Side-chain changes in a minibinder against a Bacteroidota phage tail protein

Target, a phage tail protein or possibly one domain of it: MTSKRYYISLDDKIIGTTELEKADAPMGIVFGQIQFNDIIFGYDFFKKYCLENIIELADSYPEDKFISTRTIEKLKVINEKGIEIKSKGNQVSGMDGDEFEITLEGVAYPFFEEEFPHHVTAYNDQFKESE

Starting binder, 63 residues: RRRQILLEHQLKKLQAQAERYLTAYKTYRATGEPPDGVDEAFLEIDLLNAQQDARDQQAKVDQ

The predicted pose of the binder on its target:
Amino acid sequence: MTSKRYYISLDDKIIGTTELEKADAPMGIVFGQIQFNDIIFGYDFFKKYCLENIIELADSYPEDKFISTRTIEKLKVINEKGIEIKSKGNQVSGMDGDEFEITLEGVAYPFFEEEFPHHVTAYNDQFKESE
Amino acid sequence: RRRQILLEHQLKKLQAQAERYLTAYKTYRATGEPPDGVDEAFLEIDLLNAQQDARDQQAKVDQ
Repeated sequence: MTSKRYYISLDDKIIGTTELEKADAPMGIVFGQIQFNDIIFGYDFFKKYCLENIIELADSYPEDKFISTRTIEKLKVINEKGIEIKSKGNQVSGMDGDEFEITLEGVAYPFFEEEFPHHVTAYNDQFKESE
Repeated sequence: RRRQILLEHQLKKLQAQAERYLTAYKTYRATGEPPDGVDEAFLEIDLLNAQQDARDQQAKVDQ
């Protein structure tokens, strides 16, 4: 199966990519690991960004360089066709600079099924073996 | 210490997932309308699994 690639944009600049390889399809949630473009993106960057833009943190453990944001309105995830994955909210969470994850919550149907048919199929397939 | 923080973060995610399924289940019971993307035939199973996953993760956090 060919993995899809999504671009992560912050303030109209691409900061990395993700495959959005995990999902909770019934709830309209997709998430996955972030591959940042530059080593500058990590705990310090997001802590500073959120402070400067008055964005609430869901969690922060400064001694361990763990951060979890609430929704960053200027953060967008864009598919390879240039279409934004619209959601009700997002979360960036991780530790240091190389264990970061992006979550998109509230991706509406039918767009979710159109963009992520493999996640919908995977969810449905877990029940077909019980027939 | 780092593992503990990651375990607690995962716990919060699983608890949130369980709450979303609980809300969907209660709404379905009250109205007969499951959320978009939800197969009502499996909604109760999905809820029970999400709750169990959260309990299992809580046990890892507690050691």

The site included strands bearing the target's Y61, F66 and M95 among acidic residues such as D24, D59 and E101, with D64 on a loop. Helical stretches of the target contributed P26, M27, Y123 and F127. The binder laid its first helix across the strands as far as P26 and M27, touched P26 with its connecting loop, and met Y123 and F127 with its second helix.

All structures and binding effects described here were predicted; none were measured. Each mutant was built on, and compared with, the current lead, meaning the best design up to that point. Every change was made in the binder.

1. The first mutant combined E40->P and F42->H in the second helix. E40 had no lasting contact with the target, while F42 rested against the target's F127. This variant was predicted to bind better than the starting design, and it became the current lead. H42 kept the contact with F127, as a flat aromatic ring can, and P40 made no lasting contact. The contacts did not explain the gain, and neither change could be credited alone.

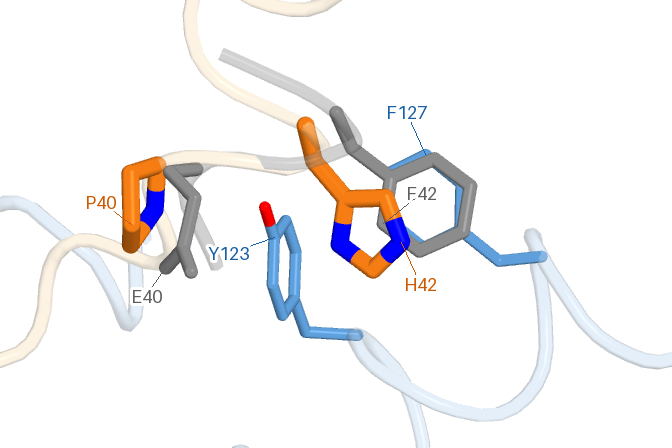
F42->H and E40->P with the target's Y123 and F127, showing old side chains in gray, new ones in orange and target residues in blue. Each close-up shows one of several predicted models, with close polar atoms joined by dashes; the discussion ignores those that don't recur across predictions.

2. I5->F altered a first-helix residue that nestled against the target's Y61, D64, F66 and M95. The result was predicted to be a poorer binder than the current lead and was set aside. F5 no longer touched M95. The binder's R1 also lost its salt bridge to the target's D64, and its H9 lost a hydrogen bond to the target's S93. The larger ring may have pushed the helix out of place.

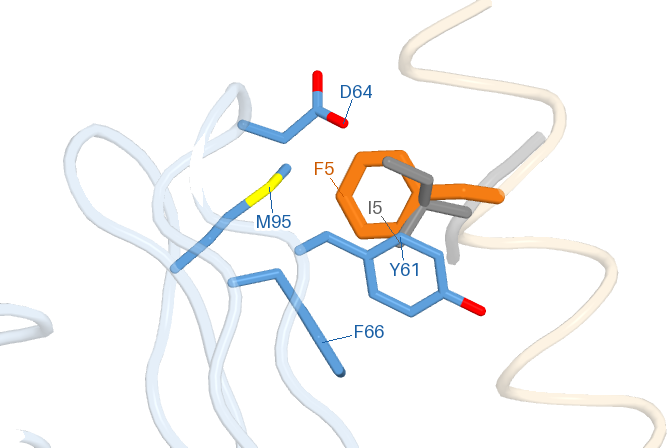
I5->F among the target's Y61, D64, F66 and M95.

3. L6->N and H42->I changed both helices. L6 had lain against the target's F66 and M95, and H42 against its F127. With this pair, affinity was predicted to fall sharply, so neither was kept. The binder could not be placed reliably, leaving no new contacts to interpret. A polar amide may have suited the greasy F66 and M95 poorly, or F127 may have needed a ring as its partner.

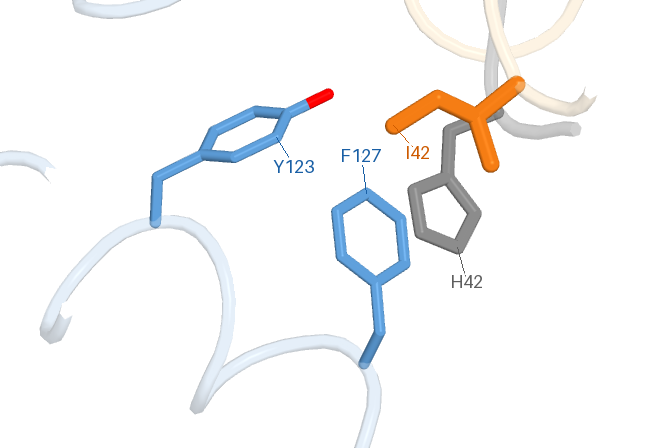
H42->I with the target's Y123 and F127.

4. A24->V in the first helix came with P34->V in the loop. A24 had only grazed the target's M27, and P34 had no consistent contact. For this variant, computed binding improved greatly, and both changes entered the current lead. V24 now packed against M27, while V34 stayed out of the interface. The binder's R2 gained a salt bridge to the target's E99, although its L6 and R20 stopped packing against the target's F66 and M27, respectively. Valine plausibly filled space beside the methionine, but an effect of the loop change could not be excluded.

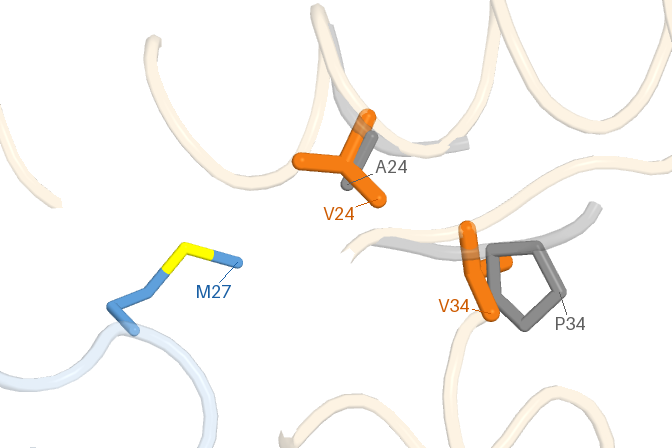
A24->V and P34->V with the target's M27.

5. I5->L and K13->S both fell in the first helix, where I5 touched the target's Y61, D64, F66 and M95, and K13 formed a salt bridge with its E101. The pair was likely a setback and was dropped. L5 kept the same neighbours, whereas S13 made no lasting contact. Losing the charge pair was a plausible cost, though leucine's different branching may also have mattered.

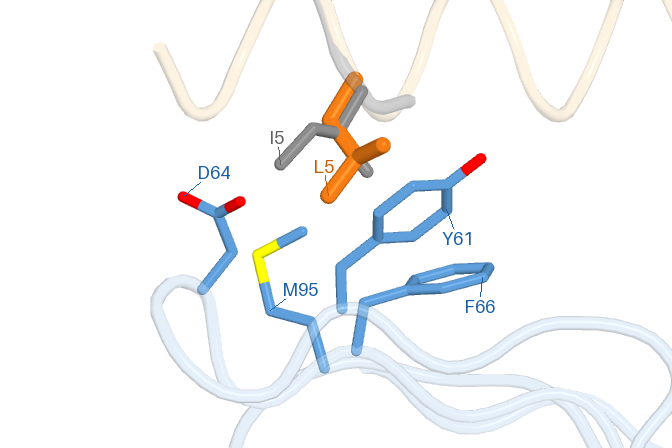
I5->L beside the target's Y61, D64, F66 and M95.

6. R1->F replaced an arginine paired with the target's D64, and V38->L replaced a loop valine resting on the target's P26. This mutant was predicted to bind far worse, and the current lead stood. F1 only brushed D64, while L38 still met P26. The binder's L6 regained the target's F66, but its R2 lost the bridge to the target's E99. Weaker attraction to an acidic surface, a crowded loop, or both could have been responsible.

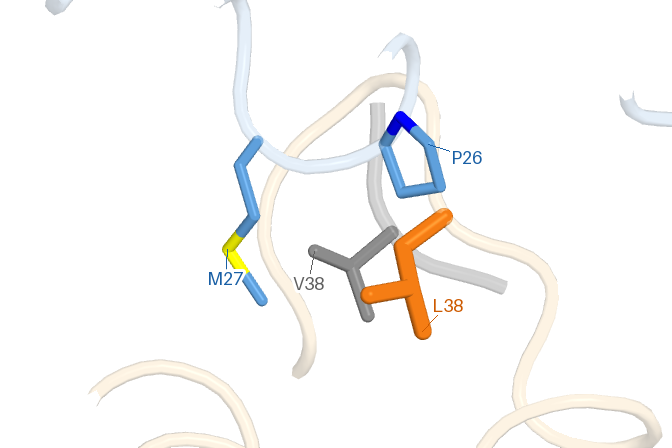
V38->L with the target's P26 and M27.

7. L6->I exchanged a leucine lying against the target's M95 for its isomer. The resulting binder was predicted to be on par with the current lead, which retained leucine. I6 made only glancing contact with the target's M95 and E99. Close packing here therefore seemed dispensable, at least while the side chain remained hydrophobic.

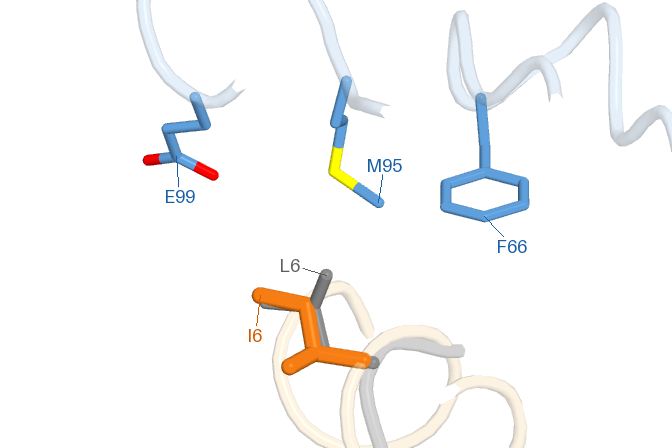
L6->I with the target's F66, M95 and E99.

8. K12->H was combined with V38->R. K12 had formed a salt bridge with the target's D59, and V38 had sat on its P26. With both changes, affinity was expected to drop steeply, and the mutant was discarded. No dependable bound arrangement emerged. Histidine, mostly uncharged at neutral pH, would be a weaker partner for aspartate, and a long, charged arginine might fit poorly against proline, but either explanation remained conjecture.

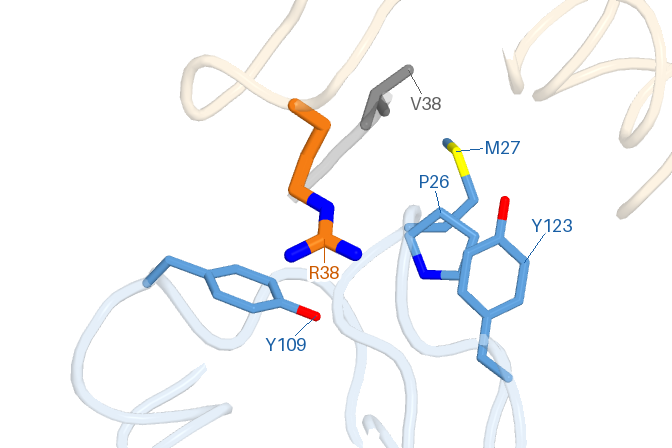
V38->R with the target's P26, M27, Y109 and Y123.

9. I5->L returned, now with D36->M in the loop. I5 had touched the target's Y61, D64, F66 and M95, while D36 had skimmed its P26 and Y109. Modelled binding deteriorated, and neither change was carried forward. L5 again kept its neighbours and M36 settled against Y109, but the binder's R2 lost its bridge to the target's E99. Two poorer mutants sharing L5 cast suspicion on leucine's shape, although neither tested it alone.

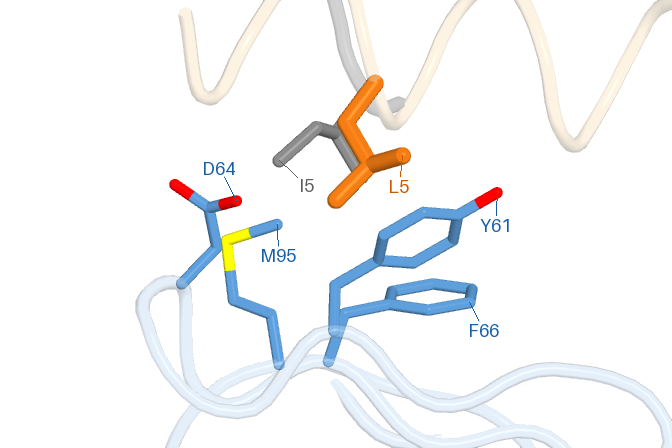
I5->L with the target's Y61, D64, F66 and M95.

10. R2->P, just ahead of the first helix, replaced an arginine that leaned on the target's M95 and paired with its E99. The change was likely an improvement and joined the current lead. P2 had no lasting contact with the target, but the binder's L6 once more packed against the target's F66. Proline restricts the backbone and is often comfortable at the start of a helix, so it may have helped position the residues that followed.

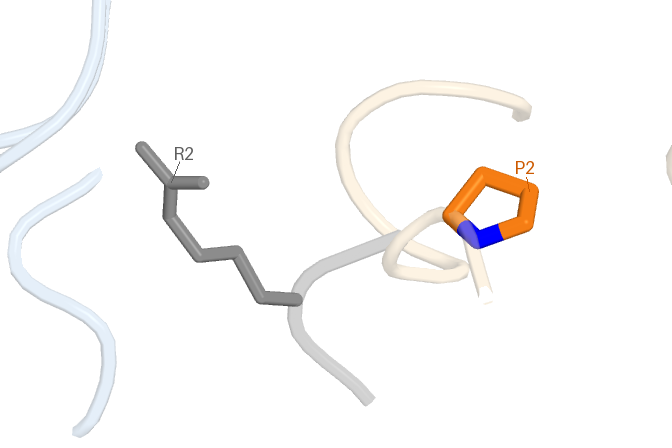
R2->P, with the earlier binder overlaid on the new pose and no target residue near enough to draw.

11. Y21->E replaced a first-helix tyrosine that hydrogen-bonded to the target's D24 and lay against its D24, P26 and M27. The variant was expected to bind much worse and was not kept. E21 retained only the packing against M27 and brought a negative charge close to D24. Repulsion, together with the loss of the ring and its hydrogen bond, likely outweighed a new hydrogen bond between the binder's H42 and the target's Y123.

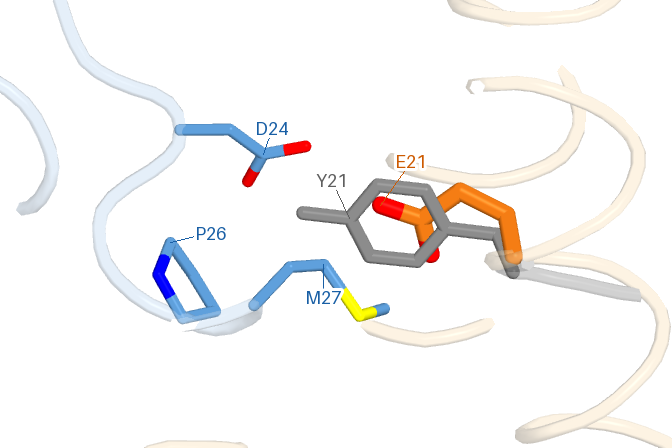
Y21->E with the target's D24, P26 and M27.

12. V24->W and V38->D replaced valines that touched the target's M27 and P26, respectively. This was modelled as a far poorer binder than the current lead, which stayed in place. Both contacts survived, and the binder's D38 and H42 each gained a hydrogen bond to the target's Y123. Its P35 and D36 also gained packing against the target's M27 and Y109. The added contacts did not explain the decline. Stripping water from a charged aspartate, or making room for tryptophan, may have cost more than they returned.

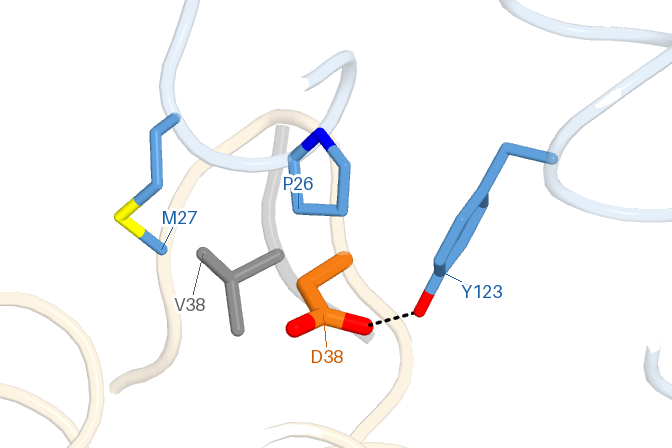
V38->D with the target's P26, M27 and Y123.

13. I5->T was paired with N49->H in the second helix. I5 had sat among the target's Y61, D64, F66 and M95, while N49 had scarcely reached its Q126. Affinity was predicted to hold steady, and the current lead was left unchanged. T5 kept Y61 and F66, lost M95 and hydrogen-bonded to D64, while H49 remained marginal. Threonine branches at the beta carbon as isoleucine does, so similar shape and a polar contact may have offset the lost packing.

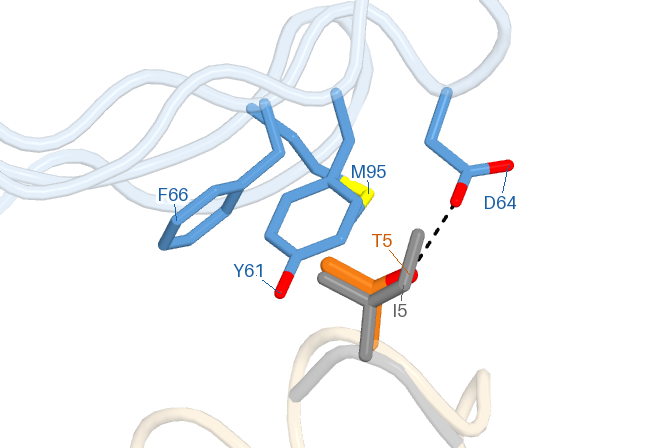
I5->T among the target's Y61, D64, F66 and M95.

14. Y21->H came with the loop change G37->V. Y21 had covered the target's D24, P26 and M27 and hydrogen-bonded to D24, whereas G37 had lightly touched the target's P26 and Y109. Predicted binding deteriorated severely, and the pair was dropped. H21 kept the hydrogen bond but packed only against M27, and V37 met Y109. The binder's Q17 traded its hydrogen bond to D24 for simple packing. This suggested that tyrosine's broad ring mattered beyond its hydrogen bond, though replacing a flexible glycine could also have strained the loop.

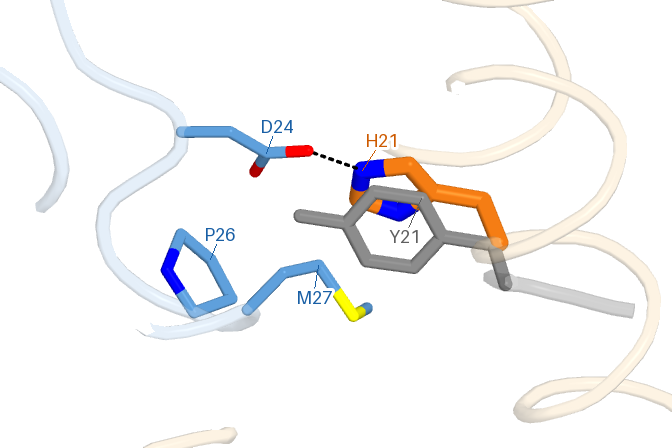
Y21->H with the target's D24, P26 and M27.

15. H9->M and D46->V changed a polar residue in each helix. H9 had rested on the target's F66 and hydrogen-bonded to its S93, while D46 had both packed against and hydrogen-bonded to its Y123. The combination was likely a major setback and was not retained. The modelled complex was too uncertain to assign contacts. Neither new side chain could readily replace those hydrogen bonds, which offered a possible reason without showing which change mattered more.

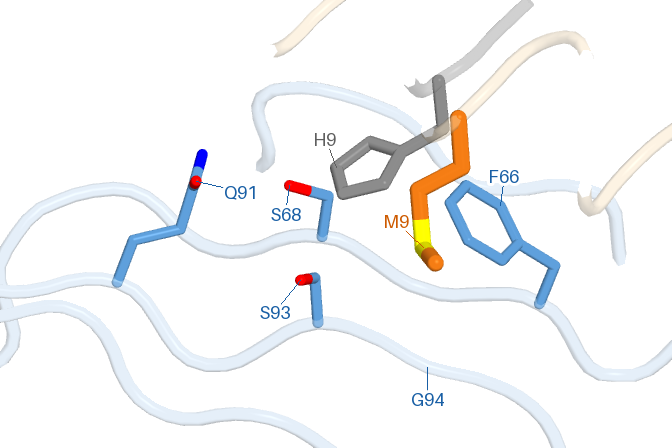
H9->M with the target's F66, S68, Q91, S93 and G94.

16. E8->R accompanied D46->N. E8, in the first helix, had only brushed the target's Y61, while D46 had lain against its Y123 and hydrogen-bonded to it. The mutant was predicted to bind worse, so the current lead remained. R8 found no stable partner and N46 preserved both interactions with Y123, but the binder's I45 lost its packing against the target's F127. A neutral amide may have held the tyrosine less firmly and let the second helix shift, though R8 could have contributed.

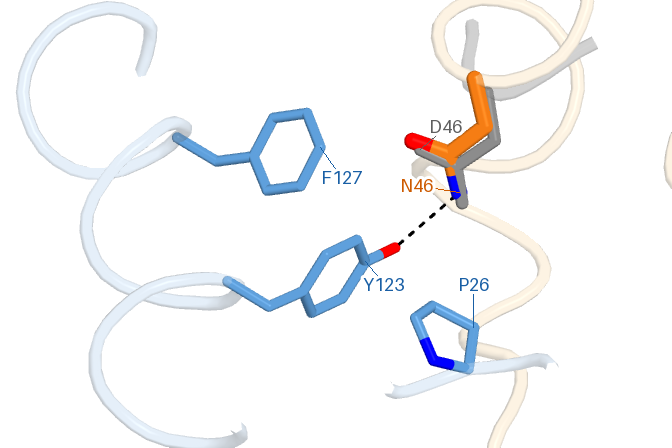
D46->N with the target's P26, Y123 and F127.

17. I5->W put tryptophan where isoleucine had met the target's Y61, D64, F66 and M95. The result was expected to be a much poorer binder than the current lead and was set aside. W5 kept those neighbours and added a hydrogen bond to D64, and the binder's D36 gained packing against the target's Y109. However, the binder's L6 came away from F66 and M95, and its H9 lost the hydrogen bond to the target's S93. As with phenylalanine, a bulky ring seemed to fit only at the expense of nearby contacts.

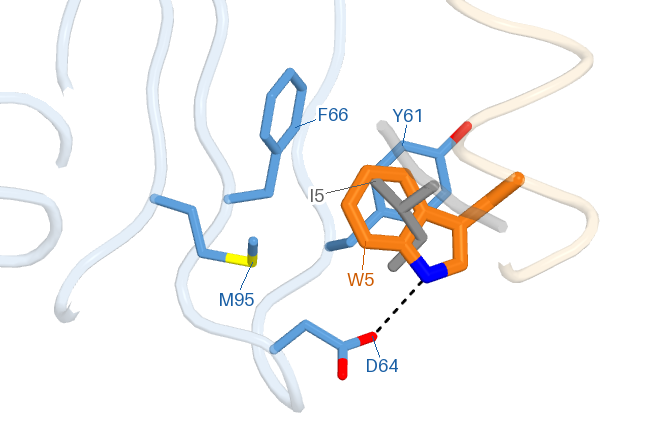
I5->W among the target's Y61, D64, F66 and M95.

The best design overall was mutant 10, which carried R2->P, A24->V, P34->V, E40->P and F42->H. It was predicted to bind far better than the starting design, and its interface was modelled with confidence.

Final binder: RPRQILLEHQLKKLQAQAERYLTVYKTYRATGEVPDGVDPAHLEIDLLNAQQDARDQQAKVDQ

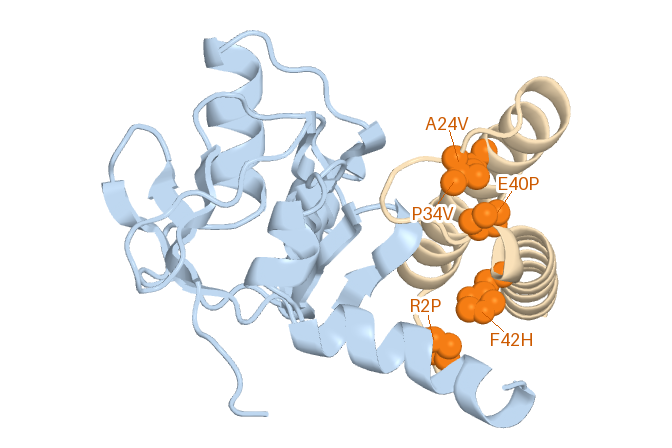
The whole final complex, with the target in pale blue, the binder in pale orange and side chains that differ from the start as orange spheres.

Against the target's Y61, F66 and M95, the predictions favored a compact, beta-branched residue at binder position 5 and a hydrophobic one at position 6. Large aromatic rings at position 5 were unfavorable, and leucine there was suspect. Farther along the helix, the best design kept H9, K12, K13 and Q17 as partners for the target's S93, D59, E101 and D24, although none was tested alone. Binder position 21 favored tyrosine, which combined broad packing with a hydrogen bond, and strongly disfavored a negative charge beside the target's D24.

Around the target's M27 and P26, the predictions favored valines at binder positions 24 and 38. Larger or charged replacements fared badly, always alongside another change. In the second helix, the favored arrangement placed the binder's H42 and I45 against the target's F127, and its D46 against the target's Y123. Proline was preferred at binder position 2 despite making no lasting contact. Overall, the predictions rewarded modestly sized hydrophobic side chains and intact polar pairings along the helices, and they penalized added bulk that displaced its neighbours.